A tryptophan on a strand near the start of the chain is the most distinctive residue of this binding site, which extends across the neighbouring helices. The target is a bacterial mRNA interferase toxin of the RelE/StbE family, from a type II toxin-antitoxin system.

Target sequence: MQIDWTEQALGDLAEIEHYIEQERPAAAQRVAAHLVSSVEHVAEFPQLGRRGRRPGTRNLIIPPYVISYRVRSRRLEILSIWHGRRRRQVAT

Starting minibinder, 83 residues: SVREDIERLIGMVRELFTDTSPEYVARVRAVAEEAAERASGPAREVFKMVYYFLSVIKYLSEPTIRSQIRFLLRELRRLLAAQ

Computed backbone of the complex, before any changes:
């Protein structure tokens, strides 16, 4: 399945990598690589994520992050990557 | 101008099919960043897409890189047609 990264999702990935890199450069690379490999895994198994609020969307939880995606016409669209409810909240 | 920035980035993004060296990637990323700072609206959004893609390109698989290049070229050409 073809993977299409939205502007939001690429920006989210870049921001996550940059934020971690300021203190732990090796960890930043591992986290970014792990998130990308998780997206590739979802391209093989699109139903791995939980159904999202919007029709056709799903959320894959890779703690502490959530990858939001949608399947459209044999394409996997990566919508966003965010920290689980930010700050002190952990999404279920 | 925005039109000149679009035309420049079309050429530079096309070359990514054959050159993803760190040096070239950094150059295209810098051009995209400067273009985004000069632009607004849909053009700014597309230039930021180029910037973000290049910021994380080293983590992406070759098929994903090629797919993203095609997508970005399509978006840049749409912008050009709207100028």
């Amino acid at each position: 399945m073809q993977i299409d990264w939205t502007e939001q999702a690429l920006g989210d990935l870049a921001e996550i990598e940059h934020y971690i890199e300021q203190e732990r450069p090796a960890a930043a690379q591992r986290v970014a690589a792990h998130l990308v490999s998780s997206v590739e895994h979802v391209a093989e198994f699109p139903q791995l994520g939980r159904r999202g609020r919007r029709p056709g969307t799903r959320n894959l939880i890779i703690p502490p992050y959530v990858i939001s995606y949608r399947v459209r016409s044999r394409r996997l669209e990566i919508l966003s990557i965010w920290h689980g409810r930010r700050r002190r909240q952990v999404a279920t | 101008s925005v039109r000149e920035d679009i035309e420049r980035l079309i050429g530079m993004v096309r070359e990514l099919f054959t050159d993803t060296s760190p040096e070239y990637v950094a150059r295209v990323r810098a051009v995209a960043e400067e273009a985004a700072e000069r632009a607004s609206g849909p053009a700014r959004e597309v230039f930021k897409m180029v910037y973000y893609f290049l910021s994380v390109i080293k983590y992406l698989s070759e098929p994903t890189i090629r797919s993203q290049i095609r997508f970005l070229l399509r978006e840049l050409r749409r912008l050009l047609a709207a100028q």

All structures here are modelled, and all binding effects are predicted from them rather than measured. Each round changes one binder residue in the working design, the best so far.

## Round 1: tyrosine 59 to lysine

Tyr59, on binder helix 3, hydrogen-bonds to target Glu17 and rests against Glu17, Gln29 and Ala32. Does lysine improve predicted binding?

Result: No, a large regression. The variant cannot be placed reliably on the target. Lysine's charge complements glutamate, but probably cannot replace the ring's packing.

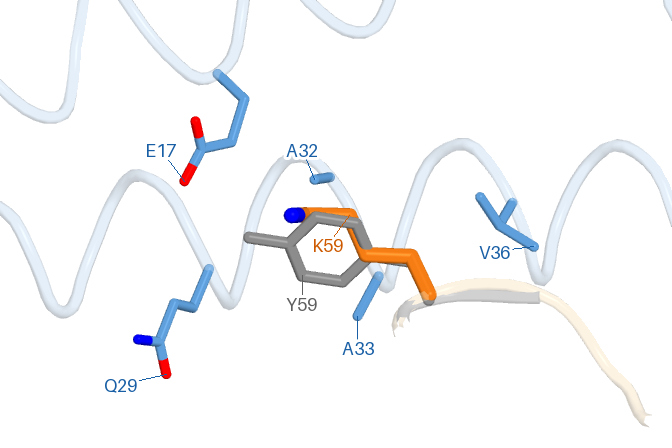
Tyrosine 59 (gray) to lysine (orange), overlaid on the earlier pose, with target Glu17, Gln29 and Ala32 in blue. Each close-up shows one of several predicted models, with close polar atoms joined by dashes; the description keeps to bonds found in a majority of the models.

## Round 2: phenylalanine 53 to tryptophan

Phe53, on helix 3, only grazes target Leu10. What verdict describes tryptophan's predicted effect on binding?

Result: Decline. No dependable bound structure emerges; the larger ring may not fit.

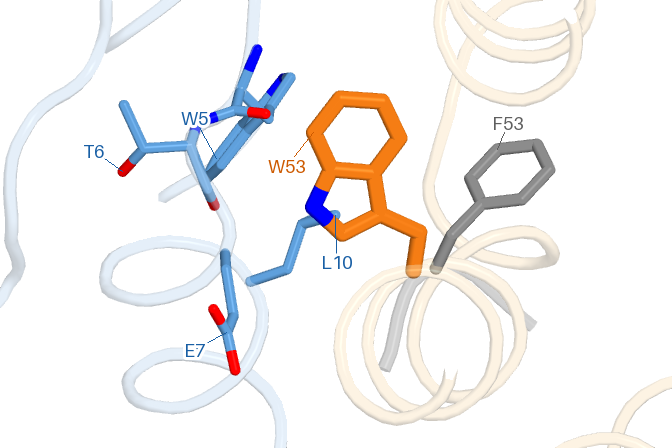
Phenylalanine 53 to tryptophan, overlaid on the earlier pose, with target Trp5 and Leu10.

## Round 3: valine 56 to tyrosine

Val56, on helix 3, sits against target Leu13 and Ala14. With tyrosine here, how would the binder fare?

Result: Likely far worse than the working design. Its placement becomes uncertain, perhaps because closely packed helices leave no room for a ring.

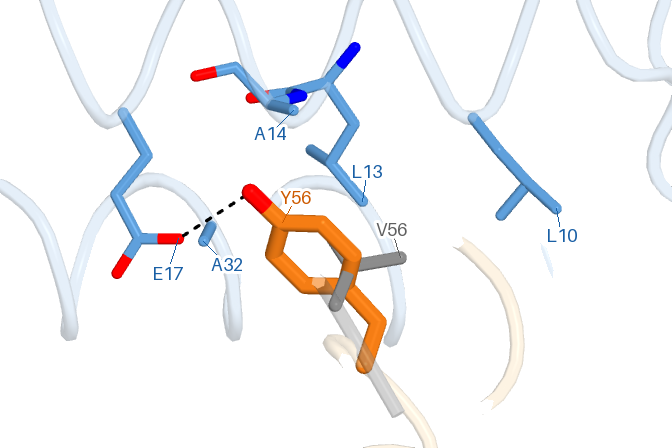
Valine 56 to tyrosine, with target Leu13 and Ala14.

## Round 4: serine 61 to lysine

Ser61, in a binder loop, hydrogen-bonds to target Glu40. Is lysine a predicted improvement?

Result: No; modelled binding is neither better nor worse, so serine stays. Lysine lies against Glu40 and forms a salt bridge, apparently an even trade.

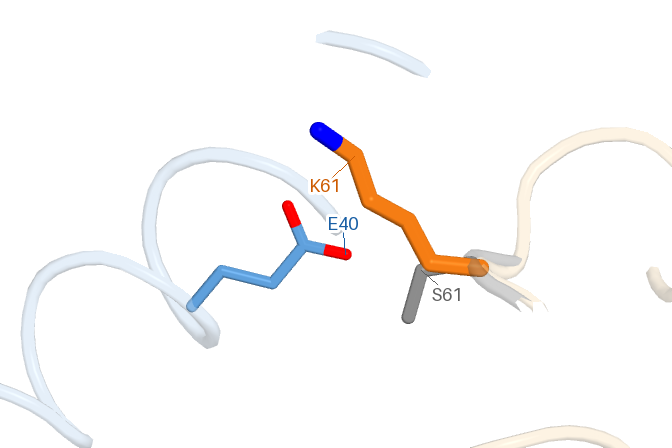
Serine 61 to lysine, with target Glu40.

## Round 5: tyrosine 59 to isoleucine

Tyr59 meets target Glu17, Gln29 and Ala32. What is isoleucine's predicted effect?

Result: Decline. Isoleucine touches target Leu13, Gln29, Ala32 and Val36 but misses Glu17, and binder Leu60 leaves target Trp5. These losses seem to outweigh gains elsewhere, including a hydrogen bond from binder Thr64 to target Glu40.

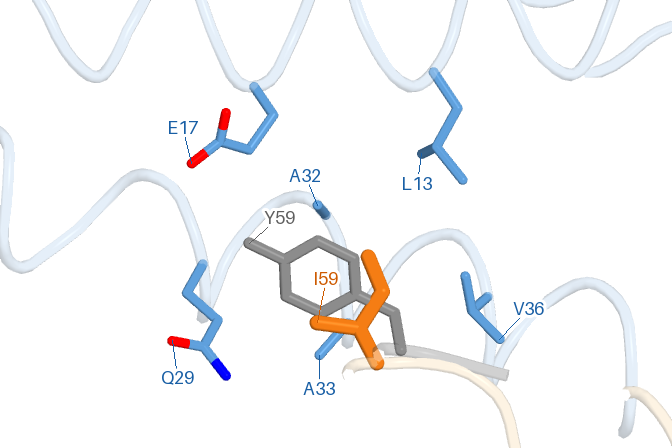
Tyrosine 59 to isoleucine, with target Leu13, Glu17, Ala32 and Val36.

## Round 6: phenylalanine 71 to asparagine

Phe71, on helix 4, has no lasting contact with the target. How would a binder carrying asparagine compare?

Result: Likely far better, and the change is kept. Asn71 also lacks a consistent contact at this stage, though binder Ser67 gains a hydrogen bond to target Asp4. A small polar residue may suit this polar edge, but the contacts do not explain so large a gain.

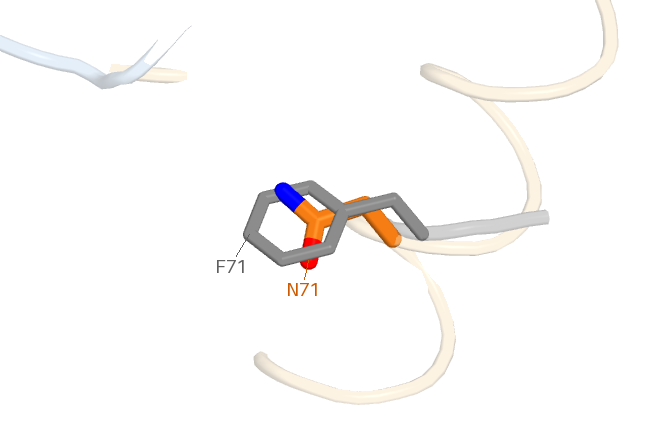
Phenylalanine 71 to asparagine, with no target residue near enough to draw.

## Round 7: methionine 49 to histidine

Met49, on helix 3, leans on target Glu7. Does histidine improve predicted binding?

Result: Yes, a large improvement, and it joins the working design. Histidine hydrogen-bonds to the target backbone at Trp5 and Glu7 and nestles against Thr6 and Glu7. Binder Lys48 also gains packing and a salt bridge with Glu7. The ring nitrogens probably supply anchoring that methionine cannot.

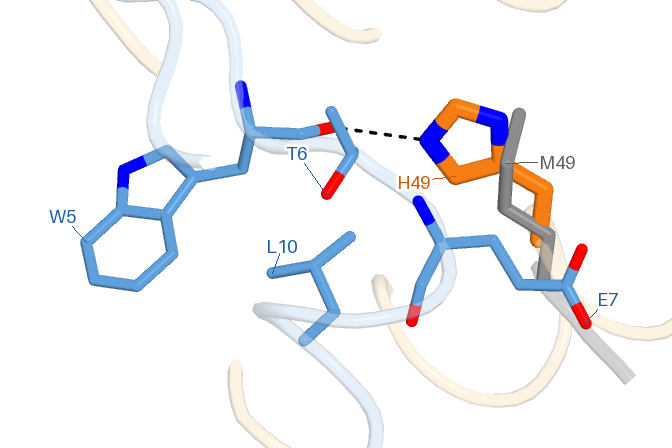
Methionine 49 to histidine, with target Trp5, Thr6 and Glu7.

## Round 8: tyrosine 59 to lysine

Tyr59 now covers target Ala33 and Val36 as well as Glu17, Gln29 and Ala32. Which word sums up lysine's predicted effect here?

Result: Decline, a steep one. Lysine forms a salt bridge with Glu17 but lies against only Ala32 and Val36. Charge pairing appears a poor substitute for a broad ring.

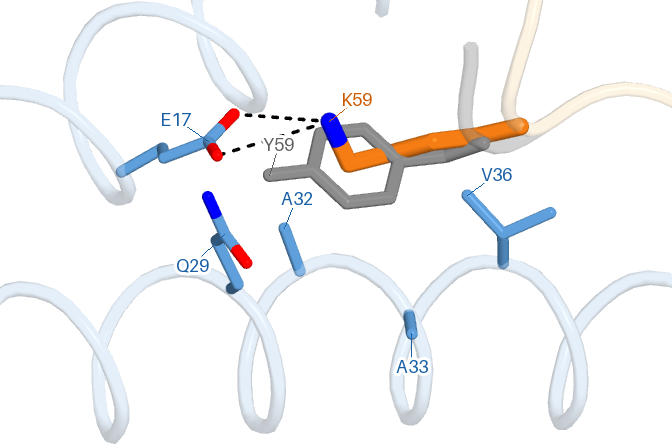
Tyrosine 59 to lysine, with target Glu17, Ala32 and Val36.

## Round 9: histidine 49 to arginine

His49 hydrogen-bonds to the target backbone at Trp5 and Glu7. How would arginine fare?

Result: Likely far worse than the working design. Arginine keeps the Trp5 bond and still touches Glu7, but loses the Glu7 backbone bond and Thr6 contact. Binder Lys48 also leaves Glu7. Histidine's compact geometry seems to matter.

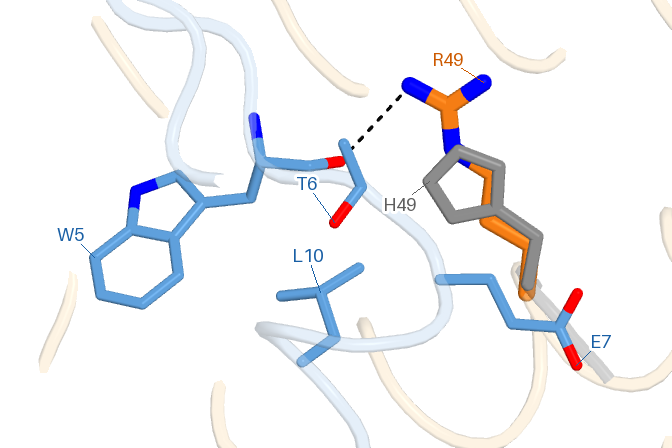
Histidine 49 to arginine, with target Trp5, Thr6 and Glu7.

## Round 10: tyrosine 59 to isoleucine

Tyr59 spans from target Glu17 to the helix bearing Gln29 and Val36. Is isoleucine a predicted improvement in this setting?

Result: No, a regression. Only the Ala32 and Val36 contacts remain, suggesting that nonpolar packing alone falls short.

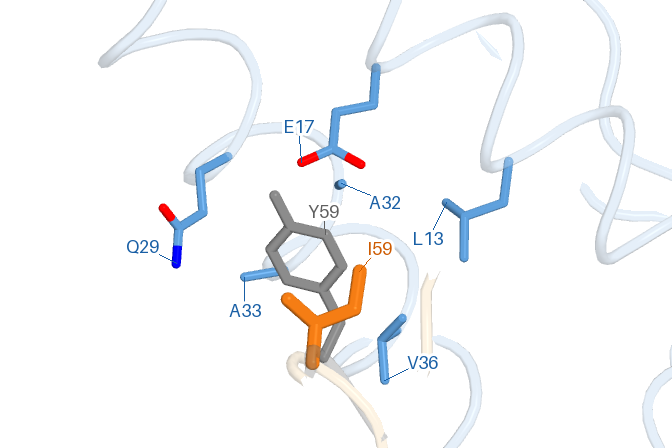
Tyrosine 59 to isoleucine, with target Glu17, Ala32 and Val36.

## Round 11: serine 61 to glycine

Ser61 hydrogen-bonds to target Glu40. What is glycine's predicted consequence?

Result: None. Glycine only brushes Glu40, and binder Thr64 loses its own hydrogen bond there, so these bonds probably contribute little. Serine stays.

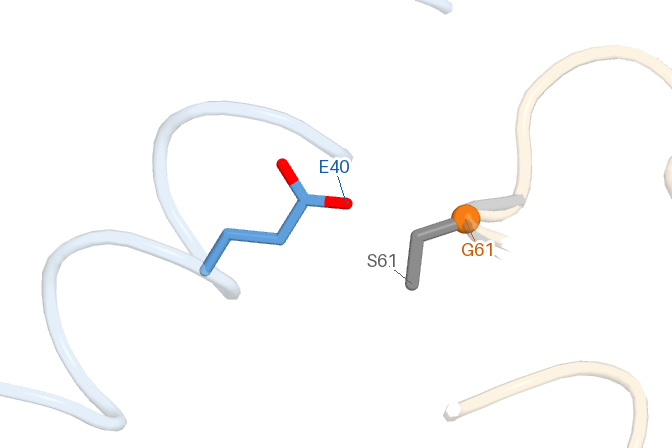
Serine 61 to glycine, with target Glu40.

## Round 12: lysine 58 to arginine

Lys58, on helix 3, just reaches target Glu17 and Gln29. How would the binder do with arginine?

Result: Likely on par with the working design, which keeps lysine. Arginine gains a salt bridge with Glu17, perhaps offset by the cost of shedding water.

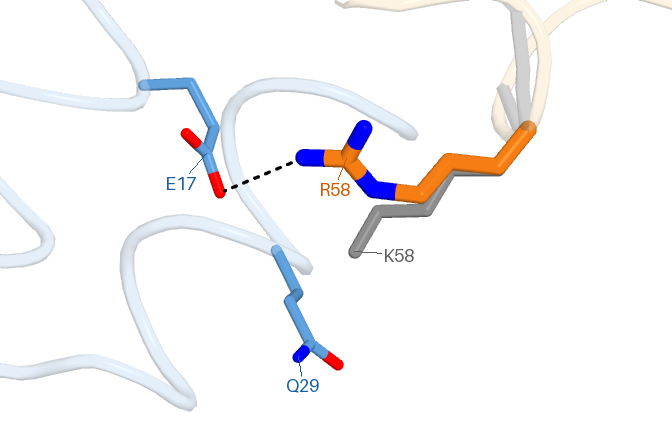
Lysine 58 to arginine, with target Glu17 and Gln29.

## Round 13: glutamate 45 to isoleucine

Glu45, on helix 3, lies against target Glu7, which shares its negative charge. Does isoleucine improve predicted binding?

Result: No; it is about level, and glutamate stays. Isoleucine preserves the packing without the repulsion. However, binder Lys48 loses its salt bridge and Tyr59 its contact with target Val36, so the effects may cancel.

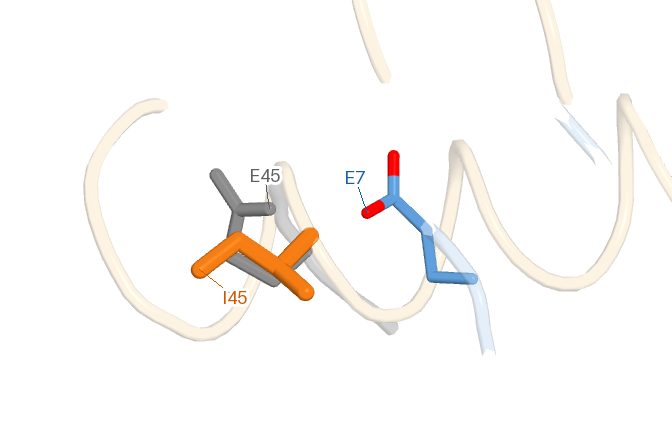
Glutamate 45 to isoleucine, with target Glu7.

## Round 14: lysine 48 to arginine

Lys48, on helix 3, rests on target Glu7 and forms a salt bridge with it. What word describes arginine's predicted effect?

Result: None. Arginine reproduces both interactions, so either positive side chain seems adequate. Lysine stays.

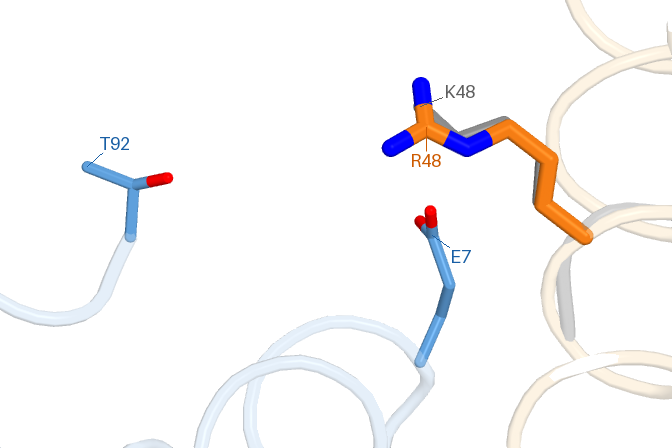
Lysine 48 to arginine, with target Glu7 and Thr92.

## Round 15: arginine 70 to valine

Arg70, on helix 4, skims target Gln2. How would valine compare?

Result: Likely on par, so arginine remains. Valine makes no persistent contact, and there is probably little to lose here.

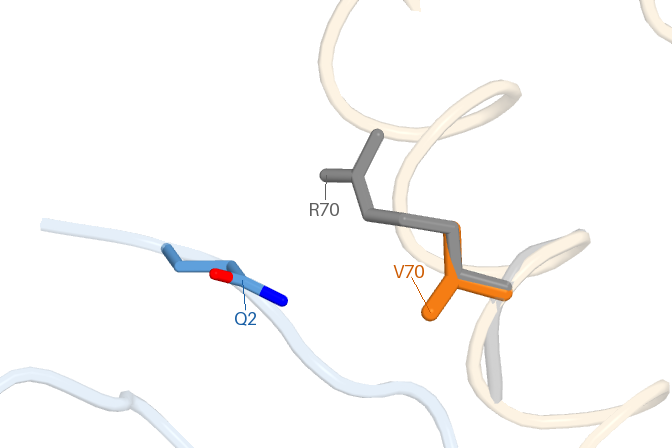
Arginine 70 to valine, with target Gln2.

## Round 16: tyrosine 59 to histidine

Tyr59 hydrogen-bonds to target Glu17 and covers Gln29, Ala32, Ala33 and Val36. Is histidine a predicted improvement?

Result: No; modelled binding is neither better nor worse, and tyrosine stays. Histidine retains the hydrogen bond and all the packing except Ala33, while binder Lys58 gains a salt bridge with Glu17. A ring that can hydrogen-bond seems to be what lysine and isoleucine lack.

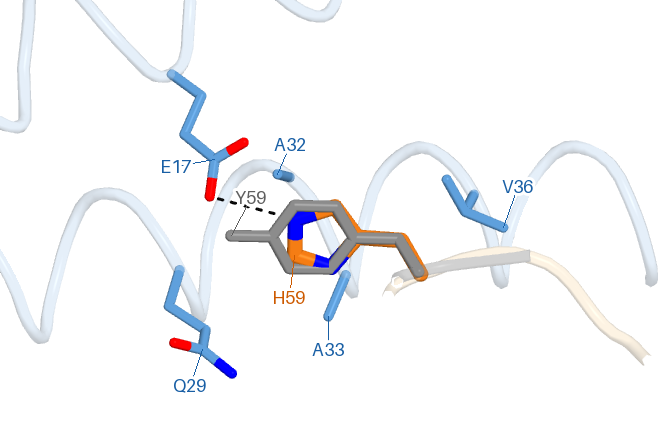
Tyrosine 59 to histidine, with target Glu17, Gln29, Ala32 and Val36.

## Round 17: tyrosine 52 to arginine

Tyr52, on helix 3, lies across target Glu7, Leu10 and Gly11. What is arginine's predicted effect?

Result: Decline. Arginine keeps those contacts and adds a salt bridge with Glu7, but binder His49 loses its bond to the Glu7 backbone. That loss may be responsible, or a flat ring may cover leucine and glycine better.

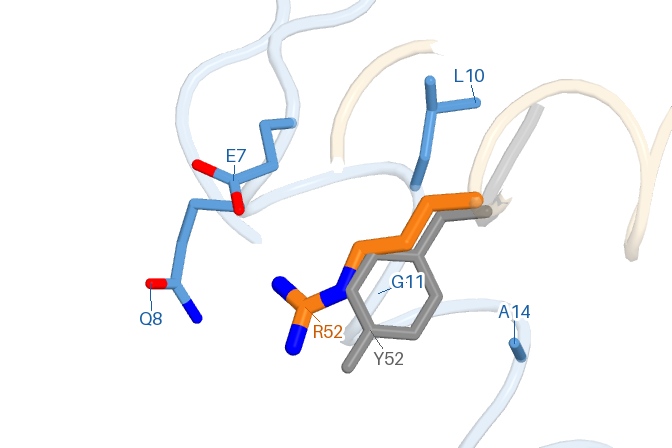
Tyrosine 52 to arginine, with target Glu7, Leu10 and Gly11.

## Round 18: serine 67 to aspartate

Ser67, on helix 4, touches target Gln2. How would the binder fare with aspartate?

Result: Likely on par with the working design, so serine stays. Aspartate makes the same contact, and its charge appears tolerated.

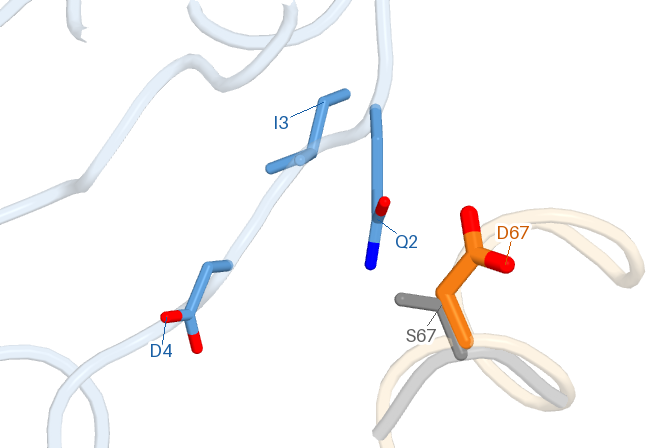
Serine 67 to aspartate, with target Gln2, Ile3 and Asp4.

## What the predictions favor

The best design carries phenylalanine 71 to asparagine and methionine 49 to histidine. It is predicted to bind far better than the start, through a confidently modelled interface.

Final sequence: SVREDIERLIGMVRELFTDTSPEYVARVRAVAEEAAERASGPAREVFKHVYYFLSVIKYLSEPTIRSQIRNLLRELRRLLAAQ

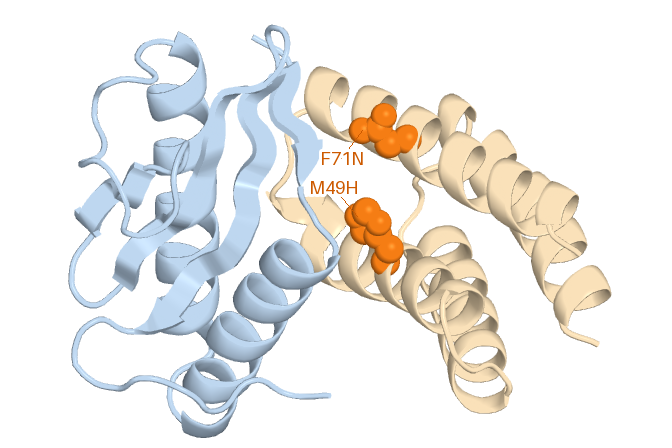
The final complex, with the target pale blue, the binder pale orange and the changed side chains as orange spheres.

Binder helix 3 carries most of the interface. The predictions favor histidine at 49, bonding to the target backbone at Trp5 and Glu7; tyrosine at 52, covering target Leu10 and Gly11; and a small nonpolar residue such as valine at 56, against target Leu13 and Ala14. At 59 they favor tyrosine or histidine, rings that pack while hydrogen-bonding to target Glu17.

On helix 4, they favor asparagine over phenylalanine at 71, where the final model shows a hydrogen bond to target Asp4. Binder Leu60 and Gln68 both meet target Trp5 but remain untested. Positions 45, 48, 58, 61, 67 and 70 tolerate the changes tried.

The predictions argue against extra bulk at 53 and 56, and against replacing the rings at 49, 52 and 59 with long, positively charged side chains, even where a target glutamate offers a salt bridge.